The target is UPF0235 protein GX748_01945, from the PVC group, and the binder is an antibody Fv with a heavy and a light variable domain, each numbered sequentially along the chain as shown.

Target sequence: MPWLTPTSDGCTVTVKATPRANRSEITGADPDWLRVRLQAPPVDGKANTELAALFASIFSIPKRAVELLSGDTARLKRIKLHGVPAETAAAVVARLTHDA

Starting binder: VH: DVQLQESGPSLVKPSQTLSLTCSVTGDPVRAWALSWIRKFPGNRLEYMGYVKSSGKTYYNPSLKSRISITRDTSKNQYYLDLNSVTTEDTATYYCANLMLDYWGQGTLVTVSA VL: DIVLTQSPATLSVTPGNSVSLSCRASQSVSSLLHWYQQKSHESPRLLIKAASERVSGIPSRFSGSGSGTDFTLSINSVETEDFGMYFCQQARGPYMTFGGGTKLEIK

Co-folded model of the target and the binder:
Amino acid sequence: MPWLTPTSDGCTVTVKATPRANRSEITGADPDWLRVRLQAPPVDGKANTELAALFASIFSIPKRAVELLSGDTARLKRIKLHGVPAETAAAVVARLTHDA
Amino acid sequence: DVQLQESGPSLVKPSQTLSLTCSVTGDPVRAWALSWIRKFPGNRLEYMGYVKSSGKTYYNPSLKSRISITRDTSKNQYYLDLNSVTTEDTATYYCANLMLDYWGQGTLVTVSA
Amino acid sequence: DIVLTQSPATLSVTPGNSVSLSCRASQSVSSLLHWYQQKSHESPRLLIKAASERVSGIPSRFSGSGSGTDFTLSINSVETEDFGMYFCQQARGPYMTFGGGTKLEIK
Repeated sequence: MPWLTPTSDGCTVTVKATPRANRSEITGADPDWLRVRLQAPPVDGKANTELAALFASIFSIPKRAVELLSGDTARLKRIKLHGVPAETAAAVVARLTHDA
Repeated sequence: DVQLQESGPSLVKPSQTLSLTCSVTGDPVRAWALSWIRKFPGNRLEYMGYVKSSGKTYYNPSLKSRISITRDTSKNQYYLDLNSVTTEDTATYYCANLMLDYWGQGTLVTVSA
Repeated sequence: DIVLTQSPATLSVTPGNSVSLSCRASQSVSSLLHWYQQKSHESPRLLIKAASERVSGIPSRFSGSGSGTDFTLSINSVETEDFGMYFCQQARGPYMTFGGGTKLEIK
């Protein structure tokens, strides 16, 4: 899965964020990225904060464990999930995107 | 912190529909997915299914013909309906998040004539 | 279905002693196996995720090991607060299953 890369203490995921949505959620998984909708407006500070909160909630980790690696101002972002094994991330995403 | 609380009738007659509510309070998980699990009298746990914030569901195949999991986002409430119950559906019912690290207190439902 | 078999069914222990609880899967679940504790009149509490990853706030005396089909939960120097039920749960498939449980009780 190109969107998912294991690391020594977690994993890295690639997301494509769509702002100004009616709810925040992971809506699907393409080969190269997760499709993510965010309620926040396209101002990077708000969208990035909401992205971290969403992933922290999904994976039951602190917000600080979700680290933005790249894509501050871009819709295509790479994020690190500290303490989330890649296998776990894959299984959770599969459940969330089932029938997507 | 997220807090989950199950509520509903403690006694249901055979052939009726068992209907439960899970109320989510505290620092909510944005209600993106909520699971139902039950524990039978012999300490056996069964994962029943989940509902996503979109309203889409996944059900345990063994329950698929009888189960409905829904939600009301305006009330932060999630619902379990289990149709055509028998005494074998007597159990403690829990709601939990998708990762199963936040659980409600559980509610005992007895199915008896 | 992936069947999880836990053994022993009951384990009696004097506080201070160490124990190991077994969970075996009917087919490989890779590392996608979780351990829960449930004390009397309480809800299940997640202890270990992904076979070996201790959840934040769980005492270091709890540890998990294994992959594939054979998994172990270890409790070093059991404390009185540890008595209760322990369940394993697989998360490989789209639906999840639990083991039958091990009761840890005071000797």

The structures here are modelled, and every effect on binding is likewise computed, judged from how a structure prediction model rates the interface, not measured at the bench.

The first mutant carries one swap, heavy Y50E in CDR-H2. In the incumbent, which is the starting design, the Y50 side chain H-bonds to the backbone of target R95 and its ring packs against the same residue. Against the target, Y50E is predicted to make for a much worse binder, and the incumbent stays. The model cannot place the mutant reliably, so there are no new contacts to read. Glutamate's charge could in principle suit an arginine, but it brings no aromatic surface, and the loss of that surface is a plausible reason for the drop.

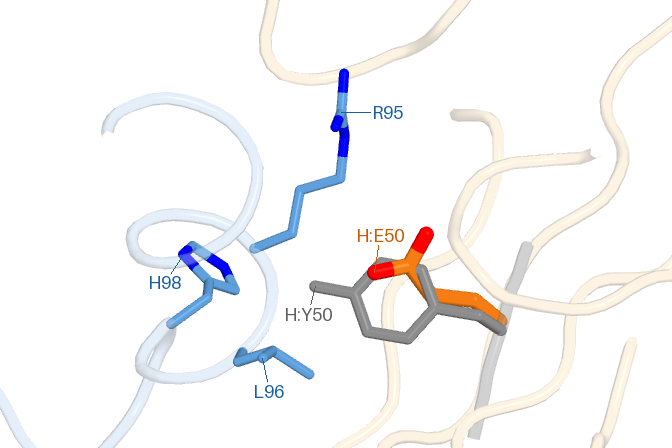
Close-up of heavy Y50E laid onto the earlier design's pose, with the old side chain in gray, the new one in orange and target residues R95, L96 and H98 in blue. Dashes in these pictures mark polar contacts in a single prediction; the description keeps to bonds found in a majority of the models.

The next mutant joins heavy W32N + A33K, neighbors in CDR-H1. W32 H-bonds to target S57 and packs on S57 and I58, while A33 only grazes L96. The W32N + A33K variant, set against the running best, is predicted to be a far weaker binder of the target, and the incumbent is kept. Again no dependable placement emerges. One possible reason is that the pair trades a large aromatic for a small polar group and sets a charged lysine near the hydrophobic L96; the data do not say which swap matters more.

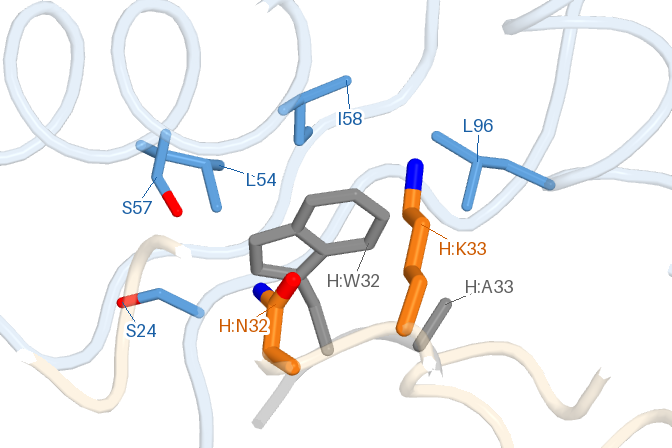
Close-up of heavy W32N and A33K laid onto the earlier design's pose, with target residues S24, L54, S57, I58 and L96.

Heavy S54D + light L32F changes both chains. Heavy S54, in CDR-H2, lightly touches target R23 and E25, which carry opposite charges. Light L32, in CDR-L1, packs on E87 and A91. If the binder takes on S54D + L32F, its engagement with the target will likely be severely impaired, so the incumbent remains. The mutant's pose is too uncertain to interpret. An aspartate could be drawn to R23 but repelled by E25, and phenylalanine is bulkier than leucine; either swap could be at fault.

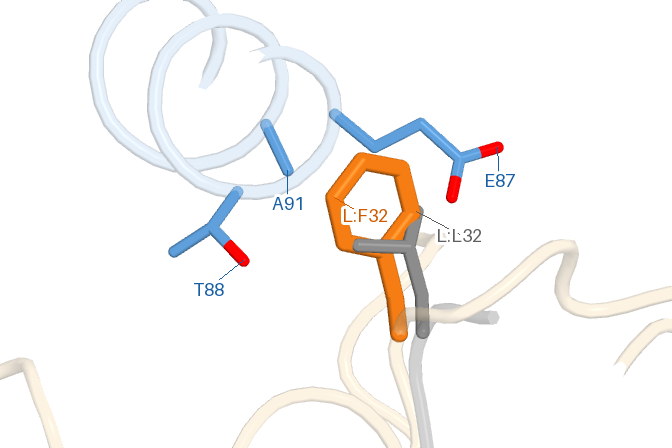
Close-up of light L32F laid onto the earlier design's pose, with target residues E87, T88 and A91.

Heavy T57A + light E53Q follows, both in second CDRs. Heavy T57 has no steady contact with the target, and light E53 just brushes P85. Against the target, T57A + E53Q is predicted to make for a better binder, and the mutant becomes the incumbent. A57 still makes no steady contact, whereas Q53 now packs on P85. Neutral glutamine may sit against proline more comfortably than charged glutamate does. The contacts point to E53Q, but the two swaps are not tested apart.

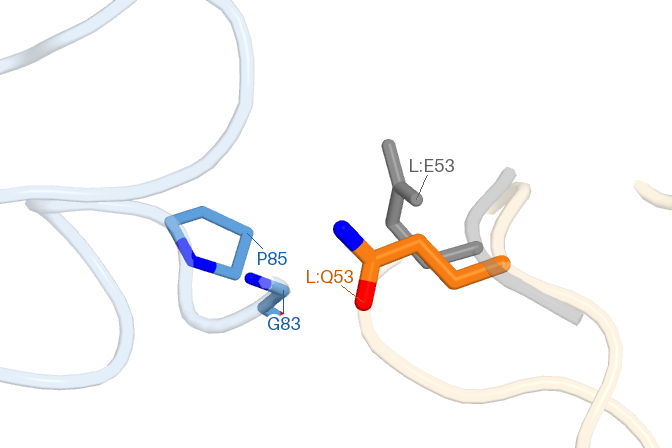
Close-up of light E53Q, with target residues G83 and P85.

Three heavy-chain swaps come together in S54D + K56R + L98W. S54 still grazes R23 and E25, K56 lies close to D99, and L98, in CDR-H3, packs on R95 and L96. The S54D + K56R + L98W variant, set against the running best, is predicted to be a far weaker binder of the target, and the incumbent holds. No trustworthy pose is available. K56R keeps the positive charge beside D99, so the larger change in character lies in the other two: a new acid near E25 and a much bulkier ring in place of leucine. That is only an inference, and the blame cannot be divided.

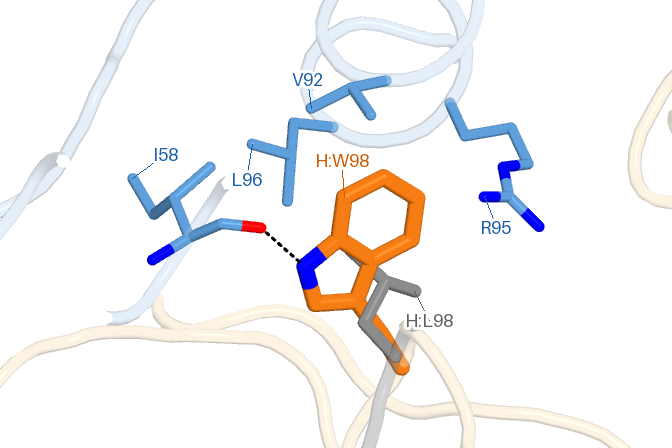
Close-up of heavy L98W, with target residues I58, V92, R95 and L96.

Heavy A31N + W32L returns to CDR-H1. A31 makes no steady contact, and W32 in the incumbent packs on I58. If the binder takes on A31N + W32L, its engagement with the target will likely be enhanced, and the mutant becomes the incumbent. The N31 side chain H-bonds to the backbone of target S24, while L32 only skims S57. Elsewhere, the heavy K52 side chain gains an H-bond to the backbone of H98, the light G93 backbone gains one to R95, and light L32 no longer packs on A91. The new polar contacts may outweigh the lost aromatic packing, though the pair is not separated.

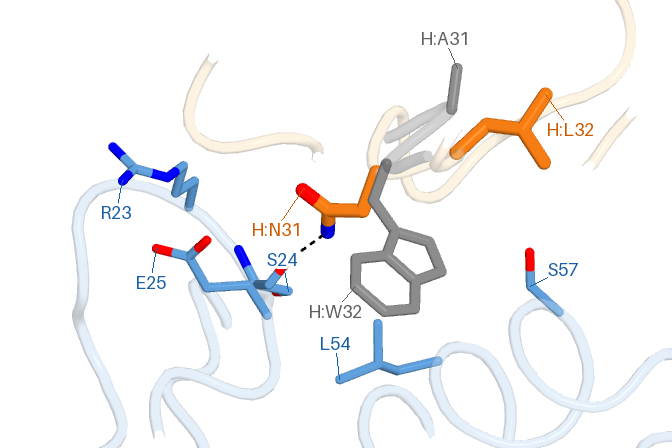
Close-up of heavy A31N and W32L, with the old binder laid onto the new pose and target residues R23, S24, E25, L54 and S57.

Light P94L is a single swap in CDR-L3, where P94 makes only slight contact with target R95. Against the target, P94L is predicted to make for a better binder, and it is carried forward as the incumbent. L94 packs on A94, R95 and H98, and its backbone H-bonds to R95. Because nothing else changes, the gain belongs to this swap. Leucine's longer hydrophobic side chain probably covers more of the target surface than proline can.

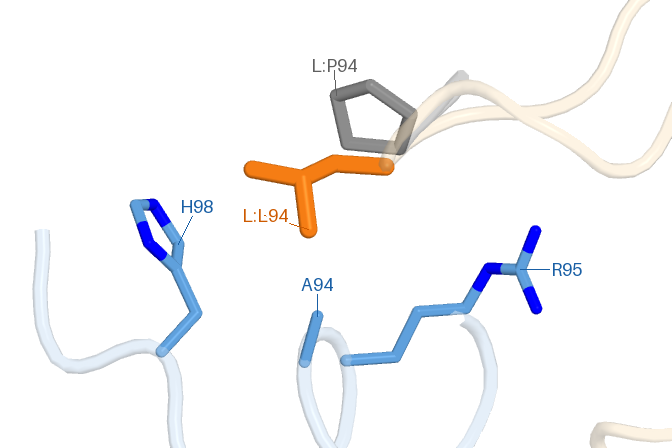
Close-up of light P94L, with target residues A94, R95 and H98.

Heavy L98G + light L94Y alters both third CDRs. Heavy L98 packs on R95 and L96; light L94 packs on A94, R95 and H98 and makes its backbone H-bond to R95. The L98G + L94Y variant, set against the running best, is predicted to be a far weaker binder of the target, and the incumbent stays in place. The mutant cannot be positioned with confidence. Glycine has no side chain with which to replace leucine's packing, which may account for part of the loss, but the share due to tyrosine is unknown.

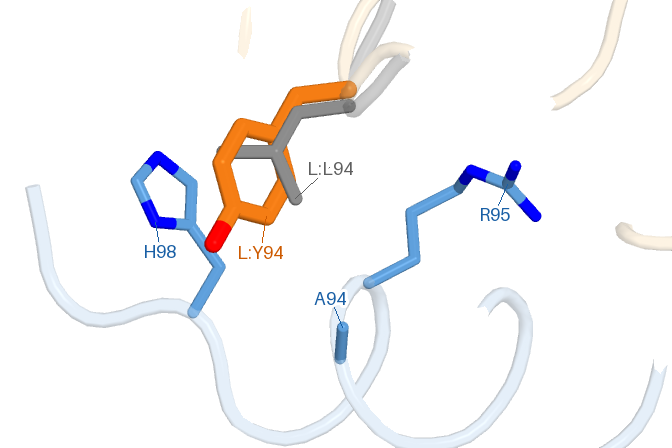
Close-up of light L94Y, with target residues A94, R95 and H98.

The next mutant combines heavy S54N + light S30K + light G93A. Heavy S54 grazes R23 and E25, light S30 H-bonds to E87, and the light G93 backbone H-bonds to R95. If the binder takes on S54N + S30K + G93A, its engagement with the target will likely be enhanced, and the mutant becomes the incumbent. N54 touches R23, E25 and also D99, all lightly. K30 packs on E87, and A93 keeps the backbone H-bond. Light L94 gives up its packing on A94. Lysine's positive charge near E87 is a reasonable source of the gain, but three swaps arrive at once and none can be credited alone.

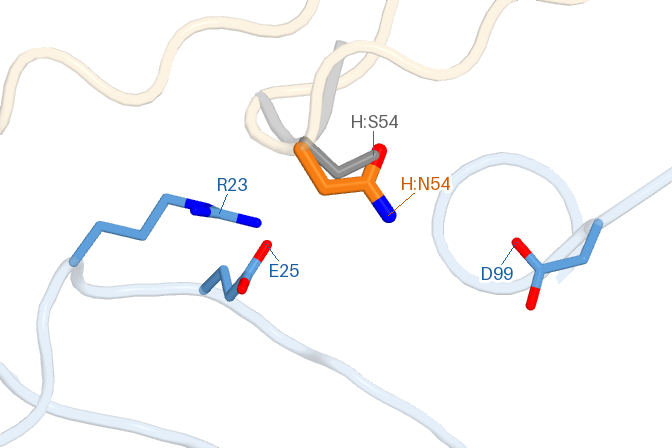
Close-up of heavy S54N, with target residues R23, E25 and D99.

Heavy Y50W + D101S + light K49G touches three separate places. Y50 H-bonds to the backbone of R95 and packs on R95, D101 H-bonds to S60, and framework residue K49 lightly meets S60. Against the target, Y50W + D101S + K49G is predicted to make for a worse binder, and the incumbent is retained. W50 still packs on R95 but loses the H-bond; S101 keeps its H-bond to S60; G49 has no steady contact. Heavy Y58 gains an H-bond to the backbone of H98, the light L94 backbone gains one to R95, and heavy M99 exchanges S60 for V92. The missing H-bond at position 50 may contribute, since tryptophan offers the aromatic surface but not tyrosine's hydroxyl.

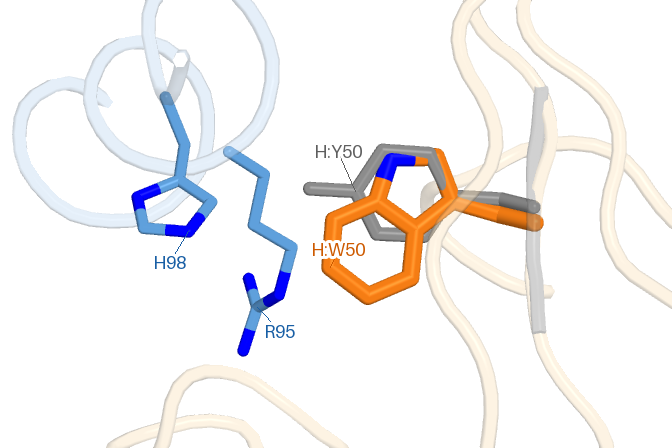
Close-up of heavy Y50W, with target residues R95 and H98.

Heavy M99S + light L94E changes two hydrophobic residues. M99 packs on F59 and S60, and L94 packs on R95 and H98. The M99S + L94E variant, set against the running best, is predicted to be a far weaker binder of the target, so the incumbent is unchanged. The binder settles in a different pose: S99 lies near H82 and G83, and the E94 backbone H-bonds to R64. Replacing two hydrophobic side chains with polar or charged ones may weaken the hold on the original site, but the swaps cannot be told apart.

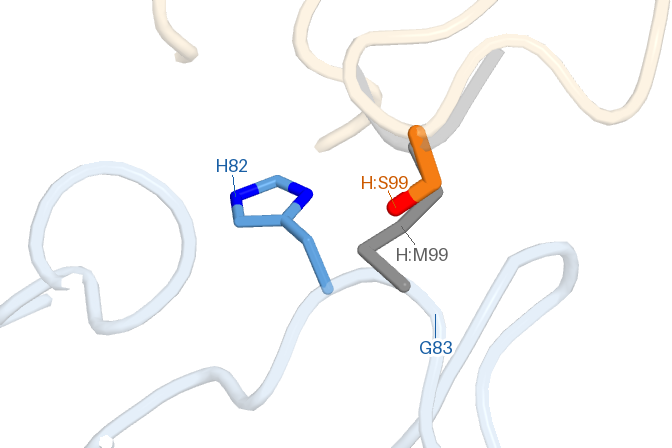
Close-up of heavy M99S, with the old binder laid onto the new pose and target residues H82 and G83.

Light S31D + L94W involves CDR-L1 and CDR-L3. S31 H-bonds to E87 through both its backbone and its side chain, and L94 packs on R95 and H98. If the binder takes on S31D + L94W, its engagement with the target will likely be severely impaired, and the incumbent stands. D31 only brushes P85 and E87, and W94 packs on H98 but no longer on R95. Heavy Y58 gains contacts with H98 and D99, and light K30 forms a salt bridge with E87, yet these do not rescue the prediction. Placing an acid next to E87 probably costs something through like-charge repulsion; how much W94 adds is unclear.

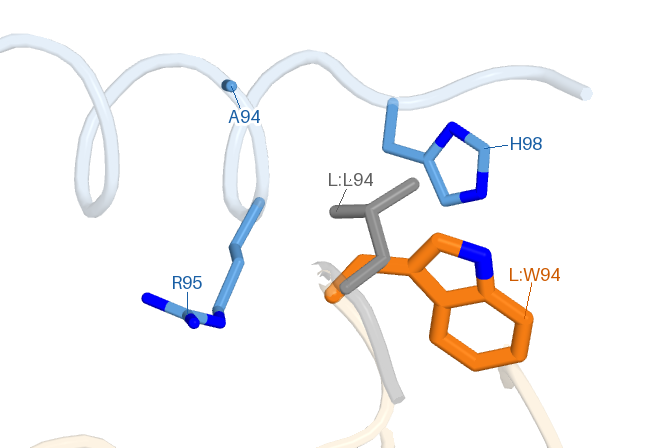
Close-up of light L94W, with target residues A94, R95 and H98.

Light A93R + L94Q changes adjacent CDR-L3 positions. The A93 backbone H-bonds to R95, and L94 packs on R95 and H98. Against the target, A93R + L94Q is predicted to make for a much worse binder, and the incumbent is not replaced. R93 keeps the backbone H-bond, but Q94 packs only on H98. The heavy Y58 side chain gains an H-bond to the backbone of H98, while heavy R71 comes close to R23, a like charge. A second arginine beside R95 is also unfavorable on charge grounds, a likely but unisolated cause.

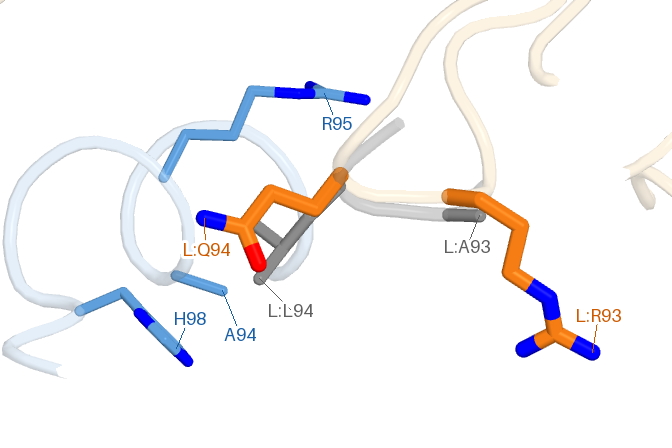
Close-up of light L94Q and A93R, with target residues A94, R95 and H98.

Heavy L98F stands alone. L98 packs on R95 and L96. The L98F variant, set against the running best, is predicted to be a far weaker binder of the target, and the incumbent stays. F98 packs on V92 as well as R95 and L96, and heavy Y58 now packs on D99, so the listed contacts do not explain the fall. The larger aromatic ring may fit poorly where leucine sits.

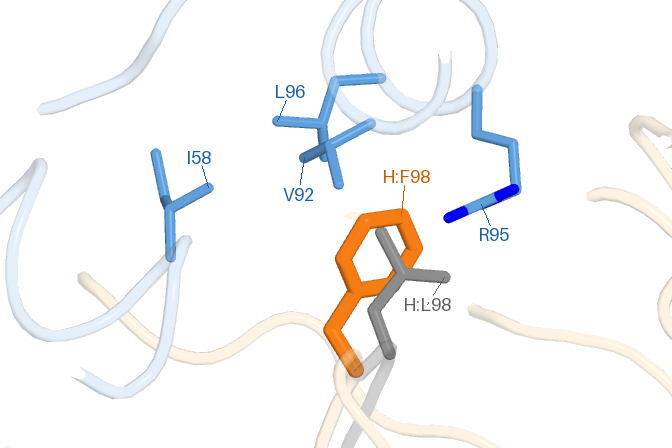
Close-up of heavy L98F, with target residues I58, V92, R95 and L96.

Light L32F is also tested alone. L32 in the incumbent packs on E87 and T88. If the binder takes on L32F, its engagement with the target will likely be severely impaired, and the incumbent is kept. F32 packs on E87 and A91, and the light K49 side chain gains an H-bond to the backbone of G83, while heavy M99 loses its packing on S60. These modest changes hardly account for so large a drop; the ring's extra bulk is a possible cause.

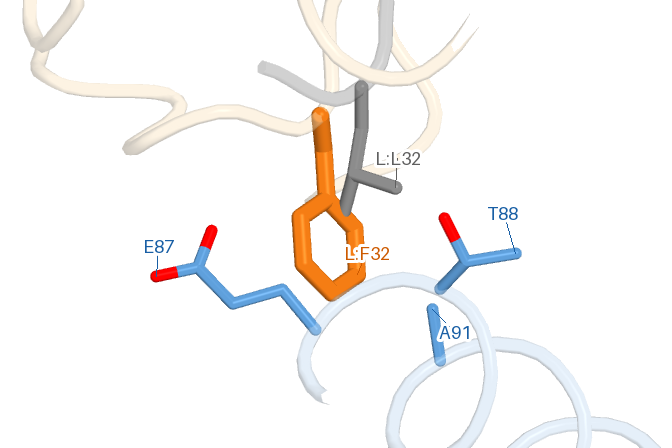
Close-up of light L32F, with target residues E87, T88 and A91.

Heavy V29L + N54L + light A93W makes three residues larger or more hydrophobic. V29 packs on target A53, N54 lightly touches R23, E25 and D99, and the A93 backbone H-bonds to R95. Against the target, V29L + N54L + A93W is predicted to make for an essentially unchanged binder, and the incumbent is not displaced. L29 packs on target E50, A53 and L54, heavy L54 packs on R23 and E25, and W93 keeps the backbone H-bond. Heavy Y58 gains an H-bond to the backbone of H98, but heavy K52 loses a salt bridge with D99, light L94 loses its packing on R95, and heavy R71 nears R23. Gains and losses may simply offset each other.

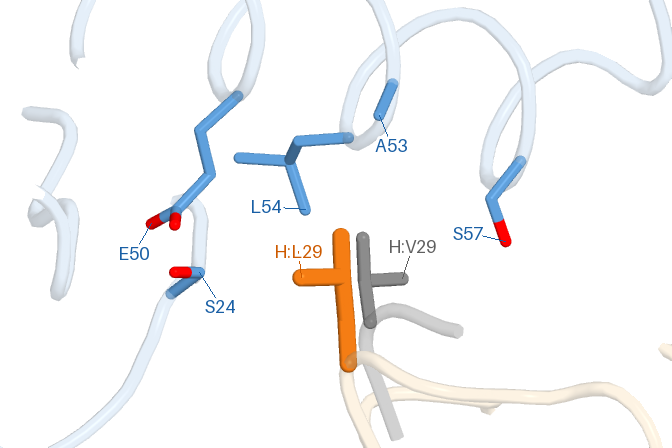
Close-up of heavy V29L, with target residues S24, E50, A53, L54 and S57.

The overall best is therefore the S54N + S30K + G93A mutant, which also carries T57A, E53Q, A31N, W32L and P94L from the earlier rounds. It is predicted to bind far better than the starting design.

Final binder: VH: DVQLQESGPSLVKPSQTLSLTCSVTGDPVRNLALSWIRKFPGNRLEYMGYVKSNGKAYYNPSLKSRISITRDTSKNQYYLDLNSVTTEDTATYYCANLMLDYWGQGTLVTVSA VL: DIVLTQSPATLSVTPGNSVSLSCRASQSVKSLLHWYQQKSHESPRLLIKAASQRVSGIPSRFSGSGSGTDFTLSINSVETEDFGMYFCQQARALYMTFGGGTKLEIK

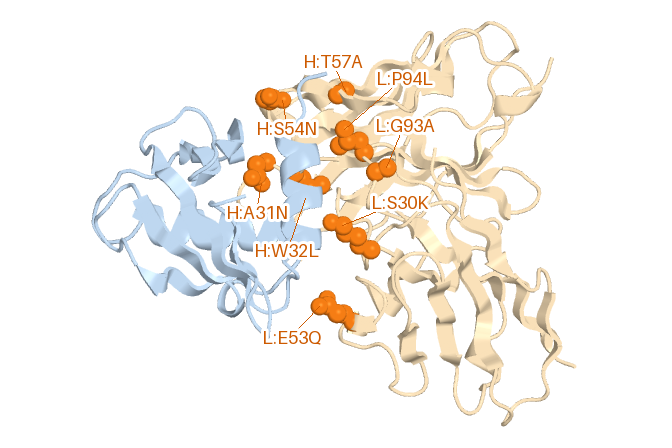
The whole final complex, with the target in pale blue, the binder in pale orange and the side chains that differ from the start shown as orange spheres.

The predictions favor a binder that grips the target's R95 to D99 stretch from both chains. Heavy Y50 supplies an aromatic ring and an H-bond at R95; glutamate there is heavily penalized, and tryptophan appears only in a weaker mutant. Heavy K52 and K56 offer positive charge to D99. Heavy L98 is best left as leucine: phenylalanine alone costs a great deal, and tryptophan and glycine both sit in failing combinations. Light L94 clearly improves on proline, while tyrosine, glutamate, tryptophan and glutamine all occur in much weaker mutants, never alone.

Around E87, the predictions favor light L32 over phenylalanine, serine at light 31, and lysine at light 30, with an added acid best avoided. Glutamine at light 53 suits the G83 and P85 edge. In CDR-H1, N31 with L32 does well as a pair, whereas N32 with K33 does not. Heavy N97 and D101 H-bond to S60, and heavy M99 adds hydrophobic packing on F59 and S60. Heavy 54 accepts asparagine, and leucine in a neutral combination, but aspartate appears only in failures. At light 93 the backbone makes the contact, so small alanine suffices, and an arginine beside R95 looks risky.